# Side-chain choices in a minibinder for a Marinobacterium DUF2059 protein

Target, a DUF2059 domain-containing protein from Marinobacterium: MLCRYSLKGFTALASLMLGLLLMPGVPAQAQDLSTQQVEAYIALMPEVKTFANQIDPALGQRLRTELQPVAGEDFRPHARGLSILQQQQPGQLQQLDQLARGGRFVDAQSWAWVGDRVLIGYAALKAEAAYPQILELARSMQTMDPALQAMMPPQFQSRVAQIGVMAQEVAKVSEADKQVLRPFLGQLDAHWKNEWQAYQSSTTAR

Starting minibinder, 79 residues: VSKSLIQLLKLRILMDGLTEESLEIFLDWITSYLRYKGYSEEEVEETVRDLRDFYYNNREERRSFAAFMAEVFGIPDPN

Computed backbone of the complex, before any changes:
Amino acid sequence: MLCRYSLKGFTALASLMLGLLLMPGVPAQAQDLSTQQVEAYIALMPEVKTFANQIDPALGQRLRTELQPVAGEDFRPHARGLSILQQQQPGQLQQLDQLARGGRFVDAQSWAWVGDRVLIGYAALKAEAAYPQILELARSMQTMDPALQAMMPPQFQSRVAQIGVMAQEVAKVSEADKQVLRPFLGQLDAHWKNEWQAYQSSTTAR
Amino acid sequence: VSKSLIQLLKLRILMDGLTEESLEIFLDWITSYLRYKGYSEEEVEETVRDLRDFYYNNREERRSFAAFMAEVFGIPDPN
Repeated sequence: MLCRYSLKGFTALASLMLGLLLMPGVPAQAQDLSTQQVEAYIALMPEVKTFANQIDPALGQRLRTELQPVAGEDFRPHARGLSILQQQQPGQLQQLDQLARGGRFVDAQSWAWVGDRVLIGYAALKAEAAYPQILELARSMQTMDPALQAMMPPQFQSRVAQIGVMAQEVAKVSEADKQVLRPFLGQLDAHWKNEWQAYQSSTTAR
Repeated sequence: VSKSLIQLLKLRILMDGLTEESLEIFLDWITSYLRYKGYSEEEVEETVRDLRDFYYNNREERRSFAAFMAEVFGIPDPN
């Protein structure tokens, strides 16, 4: 009874990774986001919201903490959410997988890949329209004086890191993804309760 | 014009969504850094004044940026 179950778990993960490596376009940047994928993602959002509302409150609270941007890691909250569900609530991951398959996705992983591209591309389009400073901030974070960073009060460290991660992710979004997503901005705004559109409508600065 | 001062002005976005108490902590950080780098007290006072003026003149826009970050990236509003 040595490490056989651990090796079986690693073997299953390694087989998944080998499958990804053997398929052309495995890197997300090599595969284009399609209009049909965006439509399928948006159409599924109400059912995913219902599923999310049924998640145990303790796990839901952990997901909000665990899905924040982390320095040195790609920001992929849908994919990370599946990983957490697999570890904590594999029966709920099976339910999400069935939901995704019913919603014209191959599985929950394909849904998550599309979701992460849609989320970050949406953020890029909103930043392009209203907050071009995000790109300037990303550039400034690459050149921050180490002494300035070392003297930073602890309460700003996570905020700076999170803004930096998001600014870098937004800067990497391809023009192809933006072109595919742009017609859907109104629908995405409606689903994600874009508070800054409502806030901008209430101000005189435009 | 110093590159350090230009860098600090570009970081003004980091004041977004701060309370007035957190703003003063942010400005103390900048003050300490400028003194460490050997800037004159006149340069320190001018820089801190400009940052404070930027915060109050853009307060509504900066709160909208904090709301955007919470809604889109799921980053909790600390308030």

The binder's first helix lies against target Leu137 and Met144. Its second covers the target stretch from Asp145 to Phe156, while its third helix and the following loop reach a nonpolar patch around target Ala123, Met166 and Val170. All structures and binding effects here are computed rather than measured.

## 1. Tyr33→Arg and Glu61→Trp

In the binder's second helix, Tyr33 hydrogen-bonds to target Asp145 and rests against Ala147, Leu148 and Met151. Binder Glu61, in the third helix, has no steady partner. Do these substitutions leave predicted affinity intact?

Result: No, predicted affinity drops sharply, and the starting design remains the current lead. The variant cannot be placed reliably on the target. Losing the tyrosine's contacts is a plausible cause, but neither substitution is tested alone.

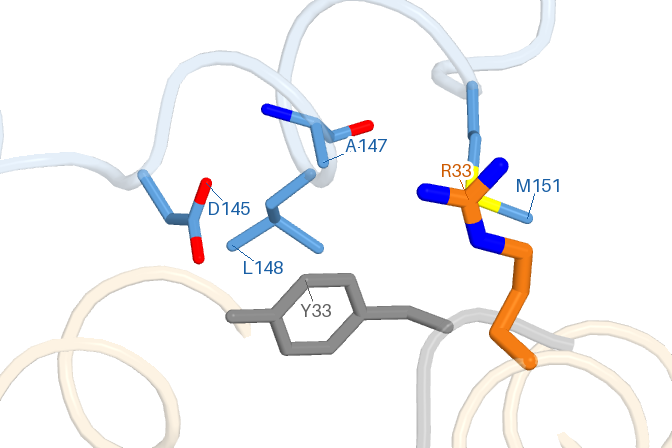
Tyr33→Arg overlaid on the earlier pose, with the old side chain gray, the new one orange, and target Asp145, Ala147, Leu148 and Met151 blue. These views use one predicted model apiece and draw its polar contacts as dashes; the text follows the consensus of the predictions, so the two can differ.

## 2. Arg63→Tyr and Phe73→Met

In the binder's third helix, Arg63 makes no lasting contact, while Phe73 meets target Ala123, Met166 and Val170. True or false: this pair weakens predicted binding.

Result: False; computed binding barely shifts, and neither substitution is kept. The tyrosine grazes target Trp196. Methionine retains target Ala123 and Met166, suggesting that another sizeable nonpolar side chain can serve here.

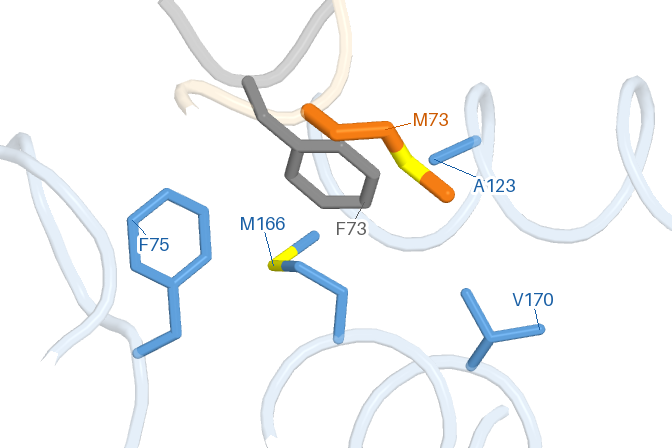
Phe73→Met beside target Phe75, Ala123, Met166 and Val170.

## 3. Ile13→Phe

Consider phenylalanine in place of first-helix Ile13, which touches target Leu137. Does it raise, lower or preserve modelled binding?

Result: It preserves modelled binding and is not adopted. The ring contacts target Gln133 instead, and binder Ala67 picks up target Trp196, perhaps an even trade.

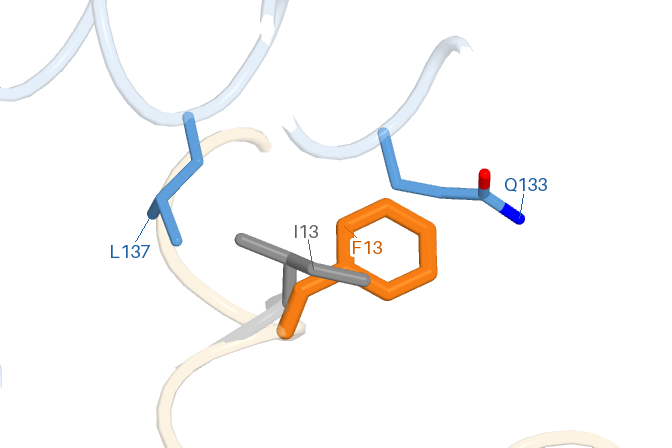
Ile13→Phe with target Gln133 and Leu137.

## 4. Trp29→Leu

Second-helix Trp29 hydrogen-bonds to the backbone of target Leu148 and nestles against Leu148, Met151, Met152 and Pro153. Were the binder to carry leucine here, how would it fare?

Result: It is predicted to fare worse than the current lead, so tryptophan stays. The pose shifts, with leucine meeting target Pro153 and Phe156. Leucine has no side-chain hydrogen-bond donor and is probably too small to cover the same surface.

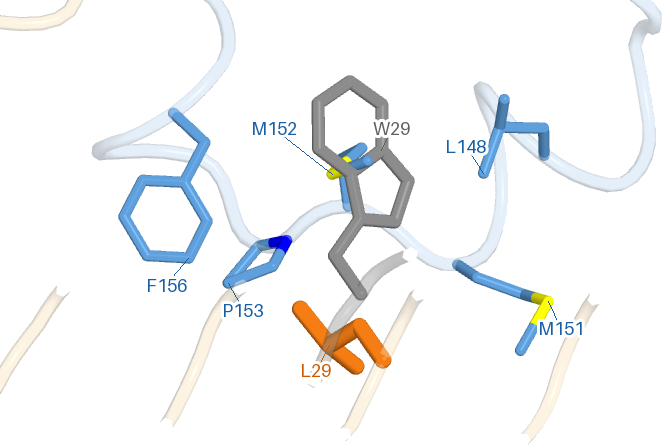
Trp29→Leu among target Leu148, Met151, Met152, Pro153 and Phe156.

## 5. Asp16→Leu

Binder Asp16, ending the first helix, makes a backbone hydrogen bond to target Arg159. Does leucine leave predicted affinity unchanged?

Result: No, predicted affinity increases, and this design becomes the current lead. Leucine keeps the bond and also lies against target Arg159, whose hydrocarbon stem may suit a nonpolar neighbor. A shift in pose may contribute: binder Leu11 gains target Gln133 and Leu137, while binder Gln7 leaves target Thr143 and Met144.

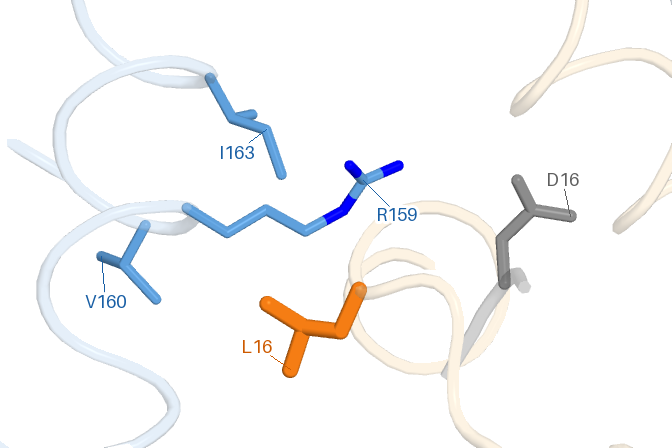
Asp16→Leu near target Arg159, Val160 and Ile163, with the old binder overlaid on the new pose.

## 6. Phe65→Ile

Phe65, in the binder's third helix, contacts target Tyr131, Ile134 and Met166. True or false: isoleucine is predicted to make a weaker binder.

Result: False; predicted binding becomes much stronger, and Ile65 joins Leu16 in the current lead. Isoleucine touches target Tyr131 and Gln133. Binder Leu8, Met15 and Ile75 gain target Met144, Gln133 and Met166, respectively, so the smaller side chain may let the surrounding interface settle closer.

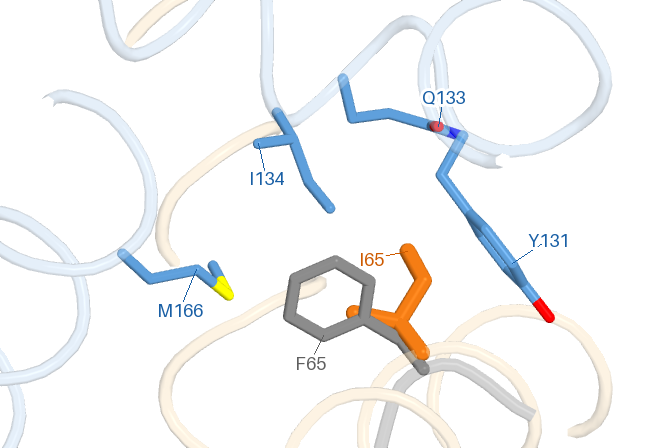
Phe65→Ile with target Tyr131, Gln133, Ile134 and Met166.

## 7. Ile75→Leu

Consider leucine at Ile75, which sits in the binder's final loop against target Pro69, Gln162 and Met166. Does computed binding rise, fall or hold?

Result: Computed binding falls steeply, so isoleucine stays. Leucine trades target Met166 for Arg159, and binder Met15 loses its backbone hydrogen bond to that arginine. Because these side chains are isomers, branching appears to matter here.

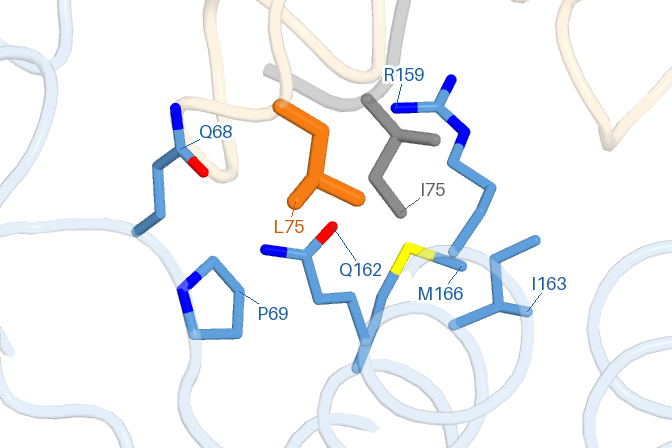
Ile75→Leu amid target Pro69, Arg159, Gln162 and Met166.

## 8. Asp77→Ala

Binder Asp77, in the same loop, only brushes target Arg159. With alanine here, how would the design compare with the current lead?

Result: It is expected to be on par, and is not carried forward. Alanine is just as marginal a neighbor of target Arg159, suggesting that the negative charge adds little.

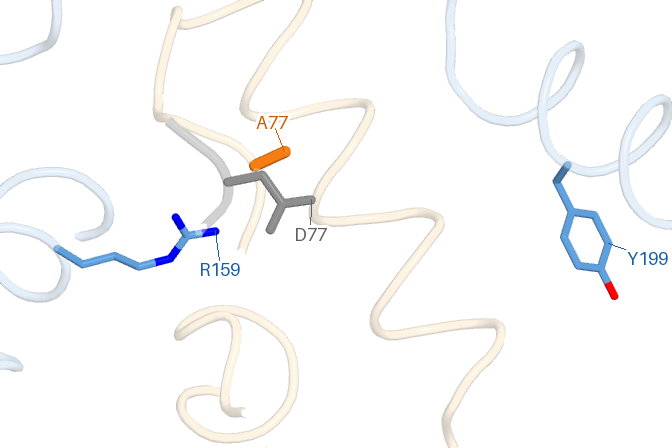
Asp77→Ala near target Arg159 and Tyr199.

## 9. Asp77→Pro

Does replacing binder Asp77, at the fringe of target Arg159, with proline leave predicted affinity intact?

Result: No, predicted affinity drops, and aspartate remains. Proline reaches target Tyr199, but binder Leu8 loses target Met144, and binder Met15 and Ile65 lose target Gln133. Since alanine is tolerated, proline's backbone constraint is a likelier cause than the missing charge.

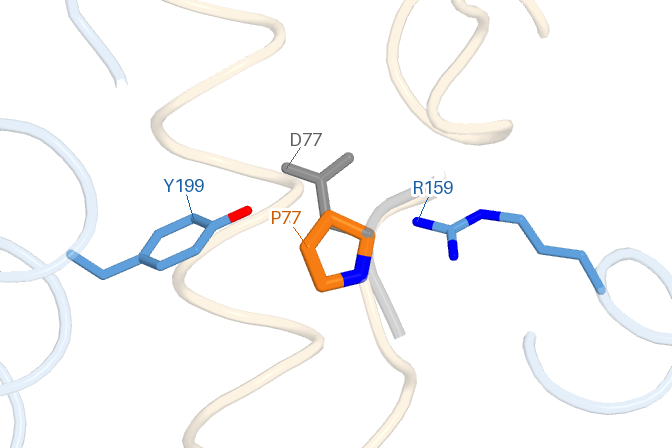
Asp77→Pro near target Arg159 and Tyr199.

## 10. Leu8→Val and Arg63→Glu

First-helix Leu8 leans on target Met144, while binder Arg63 now skims target Gln200 and Thr203. True or false: these substitutions weaken modelled binding.

Result: False; modelled binding hardly moves, and the current lead stands. Valine lightly touches target Ser140 and Met144, and glutamate finds no steady partner. Both positions seem peripheral.

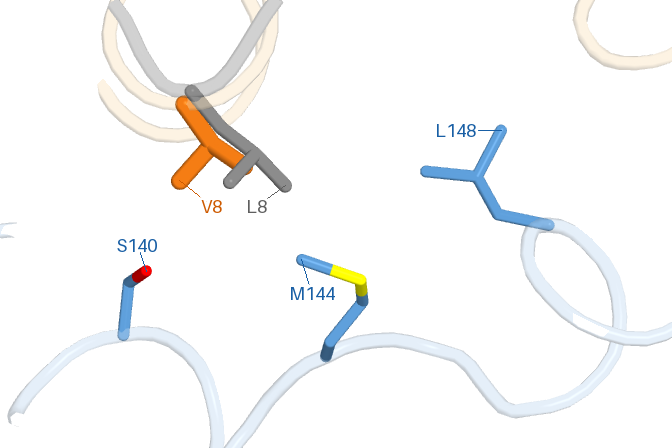
Leu8→Val beside target Ser140, Met144 and Leu148.

## 11. Leu14→Met and Phe73→Asp

First-helix Leu14 touches target Gln133, and binder Phe73 sits among target Phe75, Ala123, Met166 and Val170. Does changing both raise, lower or preserve predicted binding?

Result: It lowers predicted binding greatly, and both substitutions are dropped. In a shifted pose, methionine lacks a steady contact, while aspartate touches target Pro69 and forms a salt bridge with Arg159. Vacating the nonpolar patch probably costs more than that bridge returns, though the two effects are not separated.

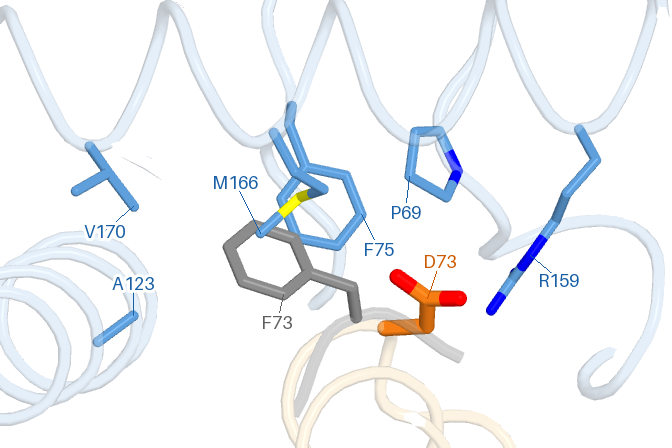
Phe73→Asp with target Pro69, Phe75, Ala123, Arg159, Met166 and Val170.

## 12. Met15→Arg

First-helix Met15 contacts target Gln133, Ile134, Leu137 and Ile163, and makes a backbone hydrogen bond to Arg159. Were the binder to carry arginine here, how would it fare?

Result: It is predicted to trail the current lead, so methionine stays. Arginine keeps the backbone bond but packs only against target Ile163. Its charged tip likely suits this mostly hydrophobic surface poorly.

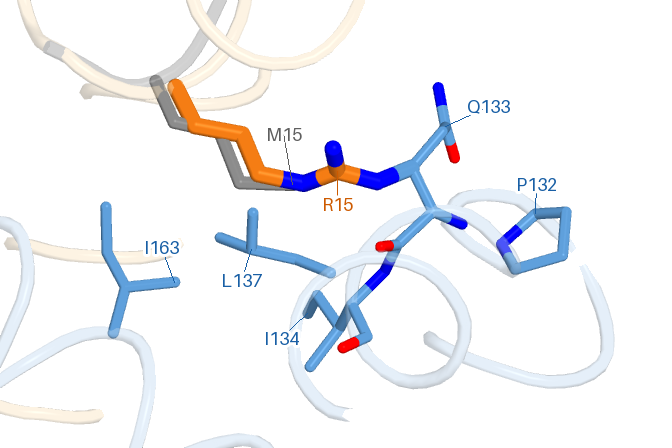
Met15→Arg among target Gln133, Ile134, Leu137 and Ile163.

## 13. Arg12→Leu and Ala66→Asn

First-helix Arg12 rests on target Met144, and third-helix Ala66 scarcely reaches target Arg159. Do these binder substitutions leave computed affinity unchanged?

Result: No, computed affinity increases, and both enter the current lead. Leucine grazes target Leu137 and Ile163, while asparagine hydrogen-bonds to target Arg159. Binder Leu16 and Ile75 also gain target Phe156 and Ile163, respectively. The new bond may help, but neither substitution can be credited alone.

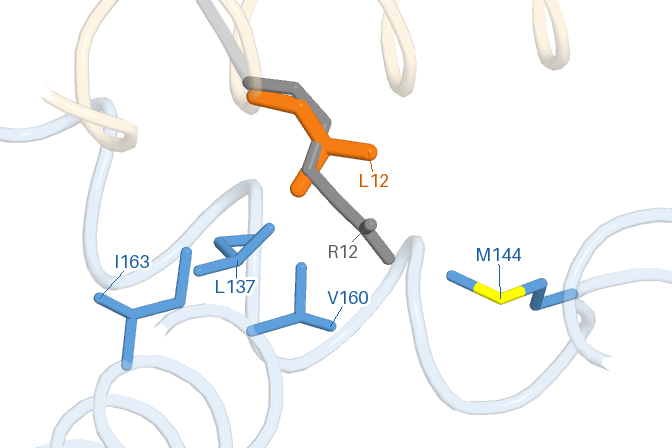
Arg12→Leu with target Leu137, Met144, Val160 and Ile163.

## 14. Glu71→Met

Glu71, in the binder's third helix, makes faint contact with target Trp196. True or false: methionine weakens predicted binding.

Result: False; predicted binding is about the same, and the substitution is not kept. Methionine lies against target Glu195, Trp196 and Tyr199. The contacts do not explain why this added packing brings no gain.

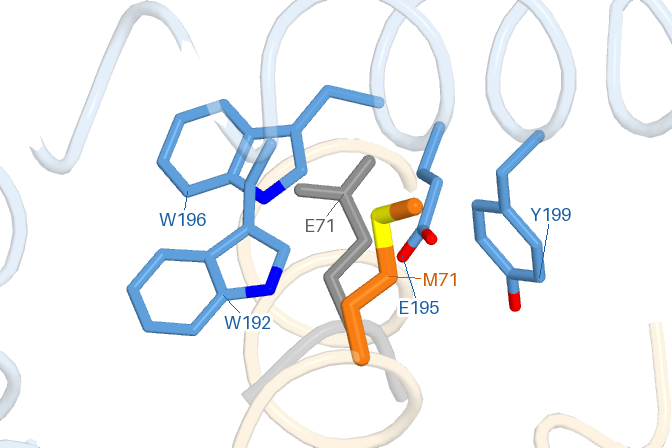
Glu71→Met beside target Trp192, Glu195, Trp196 and Tyr199.

## 15. Leu14→Pro

Consider proline at binder Leu14, which touches target Gln133. Does it raise, lower or preserve modelled binding?

Result: It preserves modelled binding, and the current lead is retained. Proline has no steady partner, and binder Leu16 loses some packing, but binder Leu12, Ser64 and Ile65 gain contacts. Proline often disrupts helices, and may be tolerated because this one ends nearby.

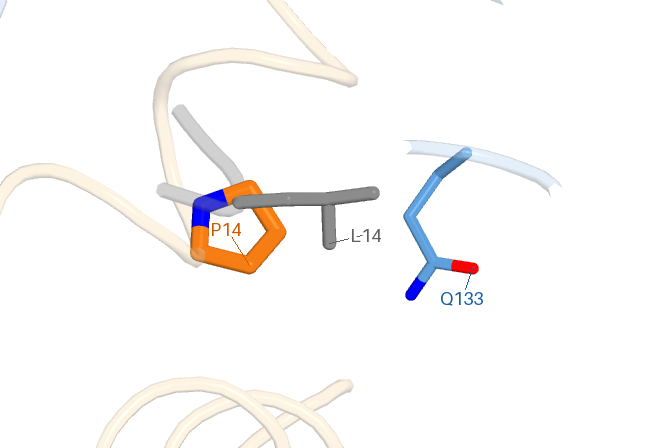
Leu14→Pro next to target Gln133.

## The best design and what the target favors

The best design carries Arg12→Leu, Asp16→Leu, Phe65→Ile and Ala66→Asn. It is predicted to bind far better than the start, with a confidently modelled interface.

Its sequence: VSKSLIQLLKLLILMLGLTEESLEIFLDWITSYLRYKGYSEEEVEETVRDLRDFYYNNREERRSINAFMAEVFGIPDPN

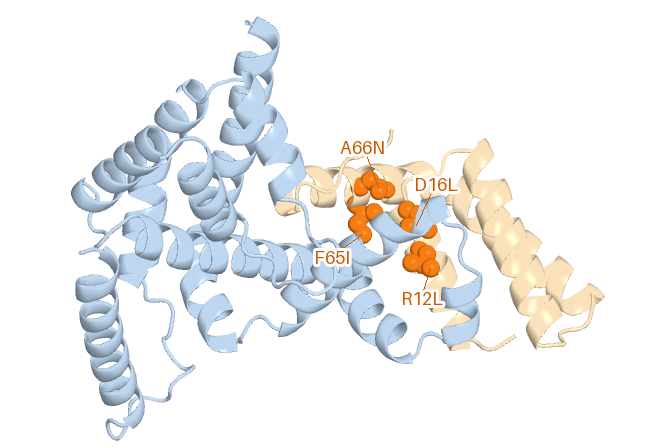
The final complex, with the target pale blue, the binder pale orange and side chains that differ from the start as orange spheres.

The predictions favor a largely nonpolar interface with well-fitted shapes. On the binder's first helix, that means methionine at 15 against target Ile134, Leu137 and Ile163, and leucine at 16 along target Arg159. On the second, they favor Trp29 and probably Tyr33, aromatics that both pack and hydrogen-bond. Farther along, they favor isoleucine at 65 and 75, and phenylalanine or methionine at 73. Asparagine at 66, bonding to target Arg159, is favored together with leucine at 12.

Binder positions 8, 13, 14, 63 and 71 appear more forgiving. The predictions argue against arginine at 15, leucine at 29 or 75, and proline at 77. Charged residues at 33 and 73 also look unfavorable, although that evidence comes only from paired substitutions.